Substitutions in a minibinder against a Nitrospirota response regulator

The target is a two-component system response regulator from unclassified Nitrospirota.

Target sequence: MASDKDHSILIVDDEESICLLYQAELDDRGYSVRVQTDGTRAMEDIERFHPDLVILDIKMPGADGLEILDHIKSRFPDIDVILNSAYGSFRNEASARKADGYVIKSSDMTDLLKTIEKVLA

Starting minibinder: DEEDEDKVQKLKHKFFKLVAKYKRKKKDGDDDDDDEIEEILEIYKELKKKLSERKMERIAKIAEQALNN

The two are predicted to dock like this:
């Protein structure tokens, strides 16, 4: 039932409102959560904090989440990545298949929470 | 239950949208932020009716941290 309080999550998404919503819910469930709204700084945060999980938006100004996913898997294969996209169209792209999960972005966090639990199990 | 949880999540999201908008206005030097503040407070009151004190404190803390960032 209770989540592992030691798990750390980095949310990378330029939409600050969704980041804050997700942070509130995940903090309440015991995760250690950080937010990065500037996708160009995502790899800096990942190298610095080495989160257990990255929740990663695909389309961001100045940054491509699929490229970031590729870099994470190349440099830090132990870090799990869930893609959190407004669109399902990227699910079948070769680089998107490298992710540990793929969730459609929503204020309804049911699918995201289930995927987090599965990935971190 | 599920409909109530969905309404609460949407209300939380609207709250954080207003917080983000207010933050942008303050960063841009726009002093005409009274509408956002009023709506933030109204939604906060609505959330308080539906959520525990602990959850409301967490929401307030996250909003405060975002505004100070």
């Amino acid at each position: 039932m209770a989540s592992d309080k030691d798990h750390s999550i980095l949310i990378v998404d330029d939409e600050e409102s969704i980041c804050l919503l997700y942070q509130a819910e995940l903090d309440d469930r015991g995760y250690s959560v950080r937010v990065q709204t500037d996708g160009t700084r995502a790899m800096e945060d990942i190298e610095r904090f080495h989160p257990d999980l990255v929740i990663l938006d695909i389309k961001m100004p100045g940054a491509d989440g699929l490229e970031i996913l590729d870099h994470i898997k190349s440099r830090f294969p132990d870090i799990d990545v869930i893609l959190n996209s407004a669109y399902g169209s990227f699910r079948n792209e070769a680089s998107a298949r490298k992710a540990d999960g793929y969730v459609i972005k929503s204020s309804d966090m049911t699918d995201l929470l289930k995927t987090i639990e599965k990935v971190l199990a | 239950d599920e409909e109530d949880e969905d309404k609460v999540q949407k209300l939380k999201h609207k709250f954080f949208k207003l917080v983000a908008k207010y933050k942008r206005k303050k960063k841009d030097g726009d002093d005409d932020d009274d509408d956002e503040i009023e709506e933030i407070l109204e939604i906060y009151k609505e959330l308080k009716k539906k959520l525990s004190e602990r959850k409301m404190e967490r929401i307030a803390k996250i909003a405060e941290q975002a505004l100070n960032n």

Every structure and outcome here is a computed prediction, and no binding has been measured.

The first mutant of the binder is p.Lys12Met + p.Lys17His + p.Ile62Phe. Binder Lys12 lies against target Leu21 and forms a salt bridge with target Glu25, Lys17 touches target Ser17, and Ile62 rests on target Leu20, Gln23 and Ala24. The combination is predicted to be very harmful, so the starting sequence remains the working design. No reliable complex emerges. The missing charge at 12 or the bulkier ring at 62 could be responsible, but the substitutions cannot be separated.

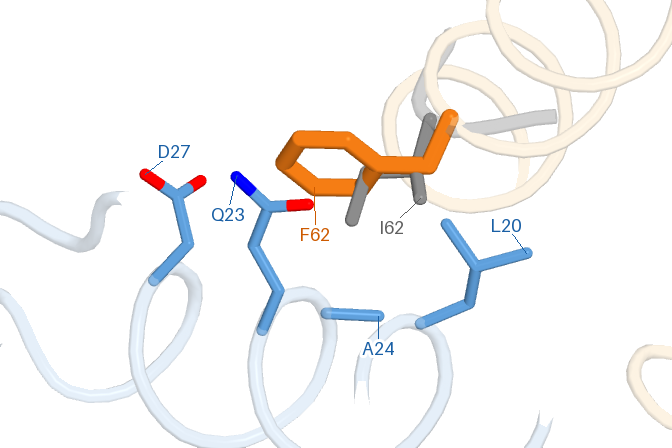
Binder p.Ile62Phe beside target Leu20, Gln23, Ala24 and Asp27, with the old side chain gray, the new one orange and target residues blue. Each close-up shows one of several predicted models, with close polar atoms joined by dashes; the text follows the consensus of the predictions, so the two can differ.

Next is p.Gln9Met + p.Phe16Tyr + p.Lys17Glu, all in the binder's first helix. Gln9 hydrogen-bonds to the backbone of target Ser107, Phe16 covers target Ser17, Leu20, Leu21 and Ala24, and Lys17 meets target Ser17. This mutant comes out far behind in the prediction and is dropped. Its placement is uncertain. Methionine cannot replace the amide's hydrogen bond, and glutamate brings negative charge toward an acidic surface, either of which may contribute.

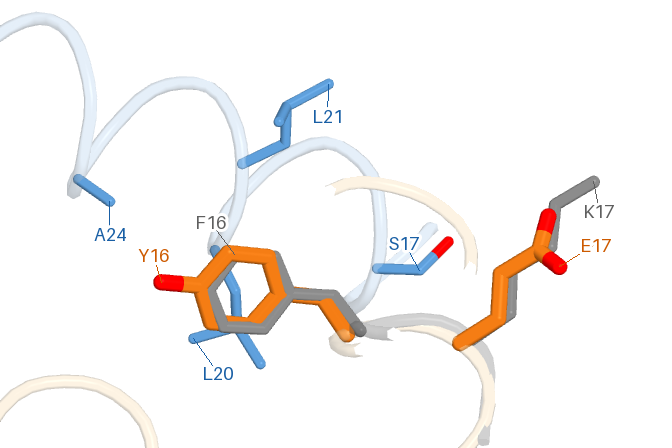
Binder p.Phe16Tyr and p.Lys17Glu with target Ser17, Leu20, Leu21 and Ala24.

In p.Gln9Asn + p.Lys55Glu + p.Ile62Phe, the substitutions fall on Gln9, which bonds to target Ser107, and on the third helix, where Lys55 touches target Asp28 and Ile62 touches target Leu20, Gln23 and Ala24. The set is computed to be strongly unfavorable and is not kept. The binder has no dependable position on the target. Asparagine may be too short to reach, glutamate may repel the aspartate, and phenylalanine may crowd its site.

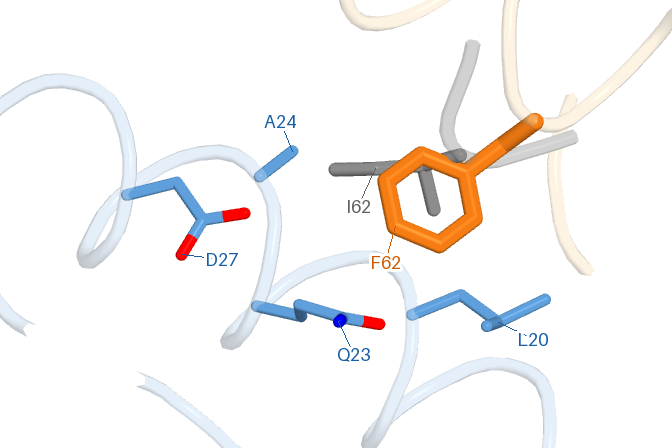
Binder p.Ile62Phe, overlaid on the earlier design's pose, with target Leu20, Gln23, Ala24 and Asp27.

The single substitution p.Lys23Ala replaces a first-helix lysine that forms a salt bridge with target Glu16. By the score it is greatly inferior, and Lys23 stays. The complex can no longer be modelled with confidence. Since alanine has neither charge nor reach, the likely explanation is that this ion pair helps hold the helix in place.

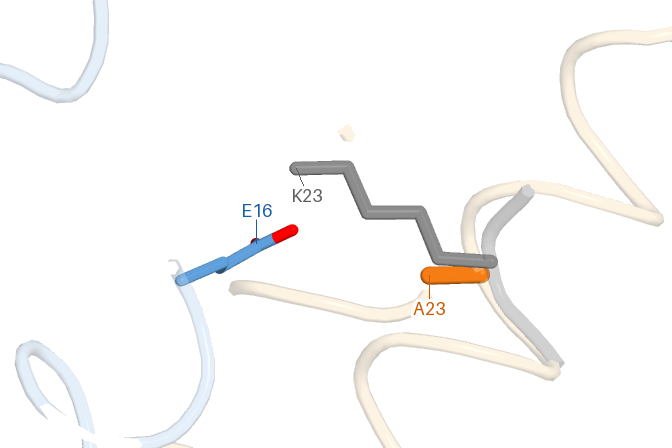
Binder p.Lys23Ala and target Glu16.

The mutant p.Glu5Arg + p.His13Leu alters Glu5, which has no lasting contact with the target, and His13, which hydrogen-bonds to target Ser17 and lies against that serine and target Ile18, Leu21 and Ser107. The pair is predicted to be helpful and becomes the working design. Leu13 keeps the same neighbors without the hydrogen bond, while Arg5 has no steady partner in this model. Leucine may suit the largely nonpolar patch, and arginine may complement the target's negative charge, but neither is tested alone.

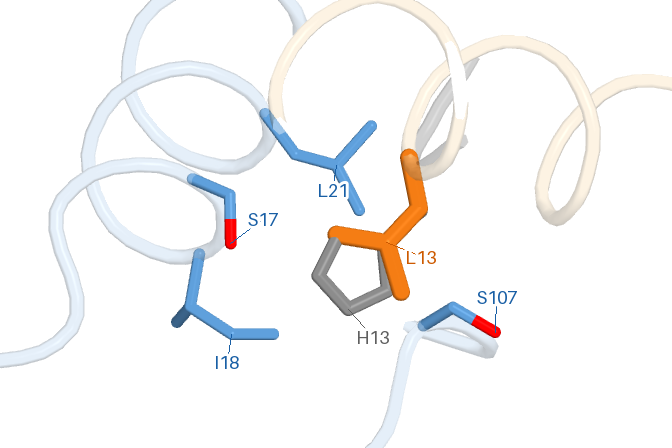
Binder p.His13Leu among target Ser17, Ile18, Leu21 and Ser107.

With p.Asp6Leu, the change is to a binder aspartate close to the similarly charged target Asp108. The mutant comes out ahead in the prediction and is carried forward. Leu6 now rests against Asp108. A hydrocarbon side chain is no special partner for a carboxylate, so the gain probably reflects relief of repulsion, with some added surface contact.

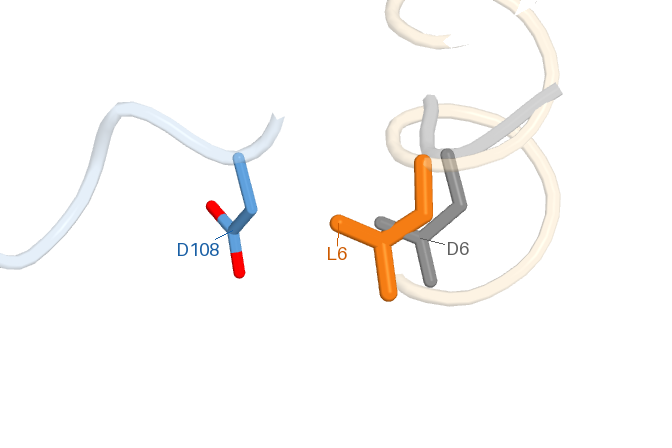
Binder p.Asp6Leu next to target Asp108.

Now p.Phe16Tyr is tried alone, adding a hydroxyl to the ring that covers target Ser17, Leu20, Leu21 and Ala24. It is computed to be unfavorable, and the working design keeps Phe16. The tyrosine still touches target Ser17, Leu20 and Leu21 but loses Ala24. In this background the hydroxyl may shift the ring without gaining a hydrogen bond in return.

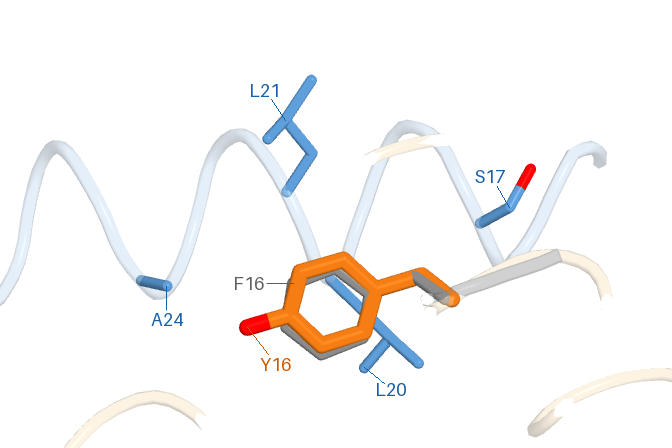
Binder p.Phe16Tyr against target Ser17, Leu20, Leu21 and Ala24.

The combination p.Phe16Tyr + p.Glu36Val + p.Ile59Phe joins that ring substitution to changes in the binder's second and third helices, where neither Glu36 nor Ile59 steadily touches the target. It falls far behind in the prediction and is set aside, with no trustworthy arrangement of the two chains. The drop exceeds that for tyrosine alone, and the contacts do not explain why. The other substitutions may disturb the binder's own fold.

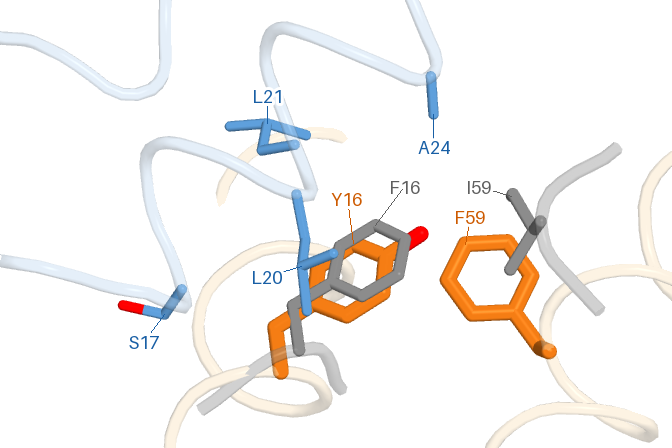
Binder p.Phe16Tyr and p.Ile59Phe, shown with target Ser17, Leu20, Leu21 and Ala24.

The substitution p.Arg5Asn concerns a residue that, in the current working design, forms a salt bridge with target Asp108 and a hydrogen bond with target Thr110. The prediction finds it very harmful, so arginine is retained. Asn5 holds neither partner, and binder Gln9 also loses its bond to the backbone of target Ser107. The long, charged arginine appears to secure this end of the helix against the target's loop.

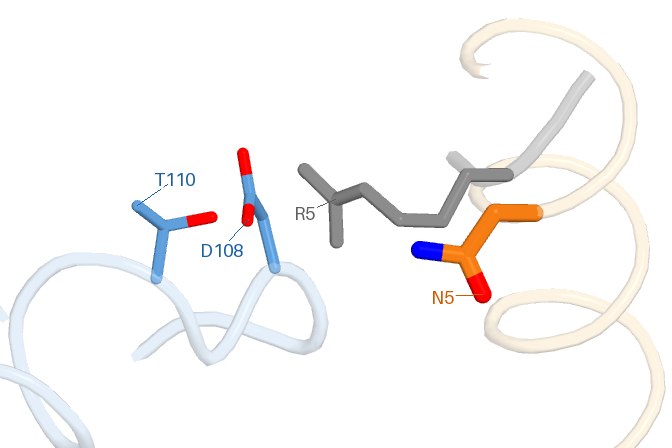
Binder p.Arg5Asn with target Asp108 and Thr110.

Next comes p.Gln9Ala + p.Phe16Tyr + p.Lys55Gly. Binder Gln9 touches and hydrogen-bonds to target Ser107, Phe16 lies over target Ser17, Leu20, Leu21 and Ala24, and Lys55 now makes a salt bridge with target Asp28. The mutant is far inferior by the score and is discarded. Its binding mode is unresolved. Two polar side chains are gone and glycine tends to loosen helices, so several causes are plausible.

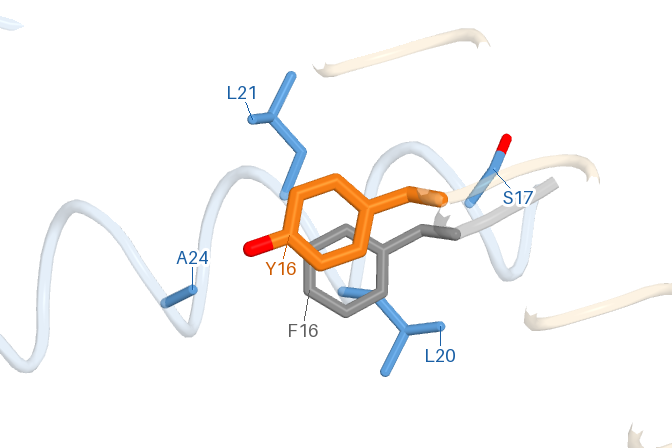
Binder p.Phe16Tyr near target Ser17, Leu20, Leu21 and Ala24.

In p.Lys10Arg, the original binder lysine only grazes target Ser107. The exchange is predicted to be harmless but no real gain, and the working design is unchanged. Arg10 makes equally slight contact. With the charge preserved and so little of the target within reach, there seems little to distinguish the two.

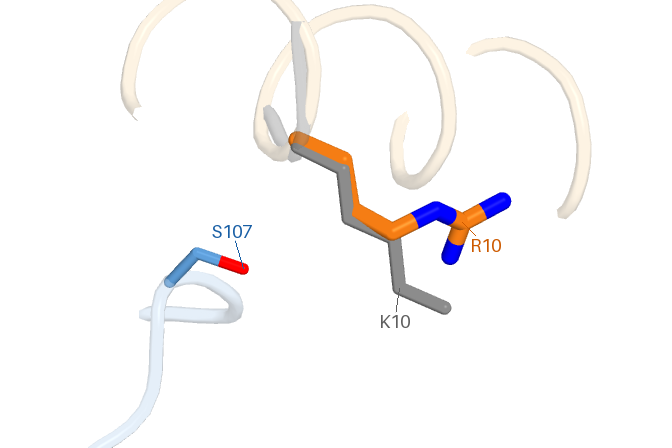
Binder p.Lys10Arg beside target Ser107.

The mutant p.Phe16Tyr + p.Ala20Val + p.Leu41Arg changes the ring over target Ser17, Leu20, Leu21 and Ala24, an alanine that just brushes target Glu16, and a second-helix leucine with no regular target contact. Together they are computed to be favorable, and all three enter the working design. Tyr16 again lacks the contact with target Ala24, Val20 fits against target Glu16 and Ser17, and Arg41 has no steady partner. Valine filling space left by alanine is an attractive explanation, given that tyrosine alone came out behind. An indirect effect of Arg41, or cooperation among the three, remains possible.

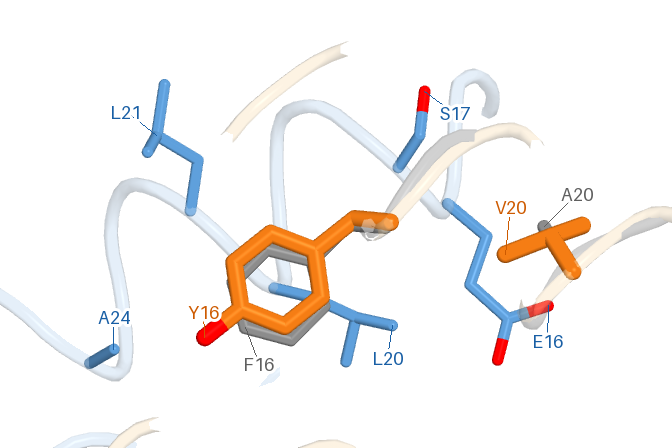
Binder p.Phe16Tyr and p.Ala20Val with target Glu16, Ser17, Leu20, Leu21 and Ala24.

With p.Gln9Ala + p.Ala66Ile, the affected binder residues are the glutamine bonded to target Ser107 and a small third-helix residue touching target Leu20. A large loss puts this mutant behind in the prediction, and it is not adopted. No convincing complex is found. Alanine cannot make the side-chain hydrogen bond, and isoleucine may be too large for position 66, though the blame cannot be divided.

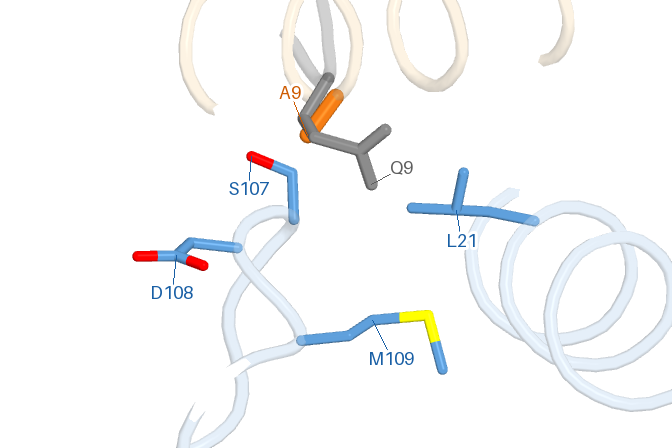
Binder p.Gln9Ala near target Leu21, Ser107, Asp108 and Met109.

The substitution p.Lys23Arg returns to the lysine paired with target Glu16. The result is computed to be about neutral, and Lys23 stays in the working design. Arg23 preserves the salt bridge, although binder Val20 loses touch with target Ser17. Taken with the alanine mutant, this suggests that position 23 needs a long, positive side chain and accepts either kind.

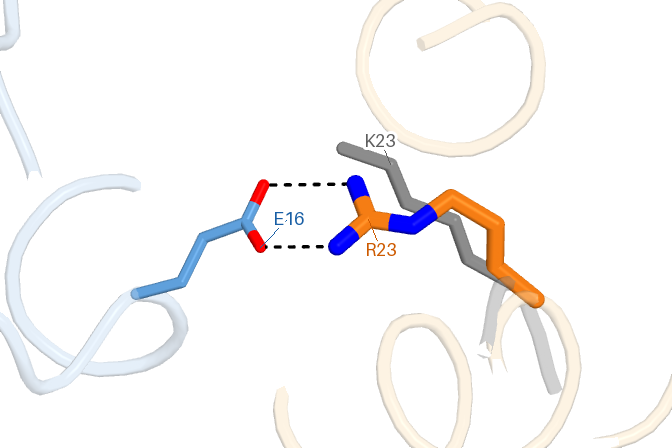
Binder p.Lys23Arg facing target Glu16.

In p.Arg5Lys + p.Arg54Val, two binder arginines are replaced. Arg5 engages target Asp108 and Thr110, and Arg54, in the third helix, forms a salt bridge with target Asp28. The pair is predicted to be severely harmful, so both arginines remain. Neither new residue holds a target contact, and binder Glu2 is no longer near the like charge of target Asp108. Lysine's failure to keep the contacts suggests that arginine's reach and branched tip matter at 5, though the lost bridge at 54 may also account for the drop.

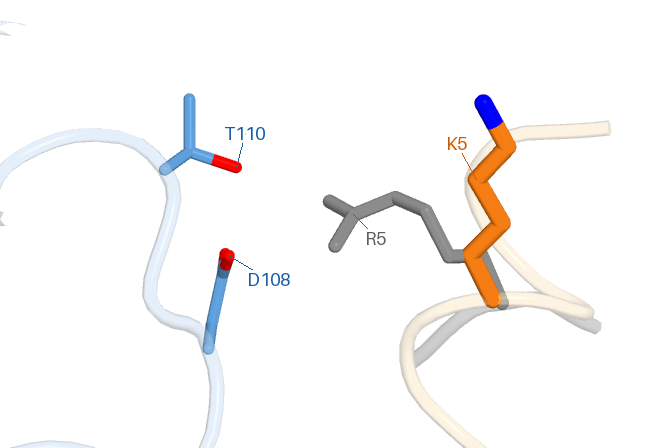
Binder p.Arg5Lys with target Asp108 and Thr110.

The mutant p.Lys12Arg + p.Arg54Lys + p.Ala66Leu involves Lys12, which meets target Leu21 and Glu25, Arg54, which pairs with target Asp28, and Ala66, which touches target Leu20. The score rates it as far inferior, and it is rejected. The model cannot place the binder reliably even though every charge is preserved. Leucine may overcrowd position 66, or the exchanged basic residues may fit their partners poorly.

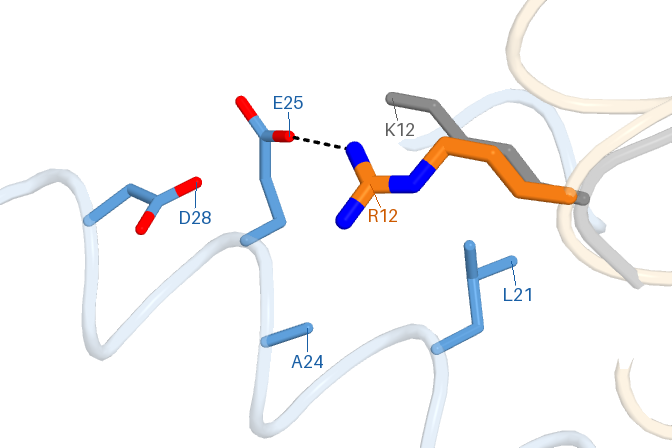
Binder p.Lys12Arg with target Leu21, Ala24, Glu25 and Asp28.

The combination p.Tyr16Phe + p.Ala66Asp restores the original ring over target Ser17, Leu20 and Leu21 and replaces the alanine against target Leu20. It comes out behind in the prediction, leaving the working design as it is. Phe16 regains target Ala24, but Asp66 makes no steady contact. Elsewhere, binder Gln9 trades its packing on target Ser107 for target Glu25, Gln65 hydrogen-bonds to target Gln23, and Leu67 reaches target Glu16. Binder Val20 leaves target Ser17, and Lys23 loses its bridge to target Glu16. A charge beside the target's leucine may prompt this rearrangement, so the result does not show that tyrosine is preferable at 16.

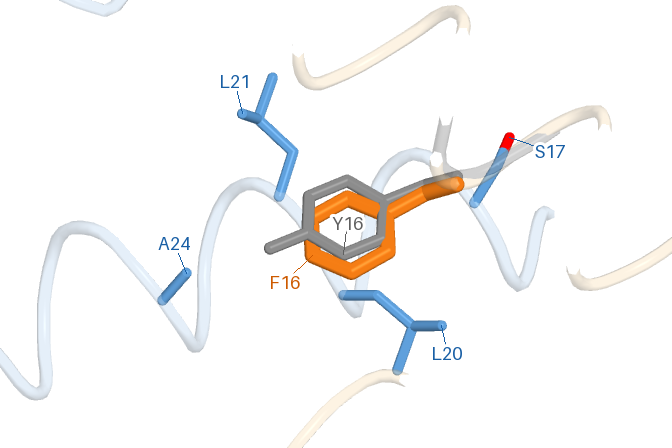
Binder p.Tyr16Phe over target Ser17, Leu20, Leu21 and Ala24.

The best design overall carries p.Glu5Arg + p.Asp6Leu + p.His13Leu + p.Phe16Tyr + p.Ala20Val + p.Leu41Arg. It is far superior to the start by the score, and its interface is predicted with confidence.

Final sequence: DEEDRLKVQKLKLKFYKLVVKYKRKKKDGDDDDDDEIEEIREIYKELKKKLSERKMERIAKIAEQALNN

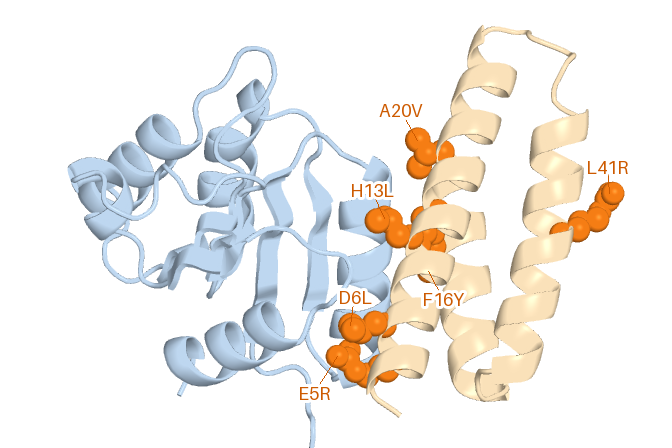
The final complex, with the target pale blue, the binder pale orange and side chains that differ from the start as orange spheres.

For this target, the predictions favor a nonpolar center bordered by positive charge. Binder Leu13, an aromatic ring at 16, Ile62 and Ala66 cover the helical surface around target Ile18, Leu20, Leu21 and Ala24, with Val20 alongside target Glu16 and Ser17. Phenylalanine is favored at 16 in the only isolated comparison, although the best design has tyrosine.

At the border, the clearest predicted needs are arginine at binder position 5 for target Asp108 and Thr110, lysine or arginine at 23 for target Glu16, and an uncharged leucine rather than aspartate at 6. Binder Lys12 pairs with target Glu25, Arg54 and Lys55 pair with target Asp28, and Gln9 bonds to the backbone of target Ser107. These look worth keeping, though they were changed only in combinations, while position 10 tolerates either lysine or arginine. The predictions argue against shortening the side chains that make these polar contacts or placing acidic residues opposite the target's own. More tentatively, they disfavor a ring at 62 and bulk or charge at 66.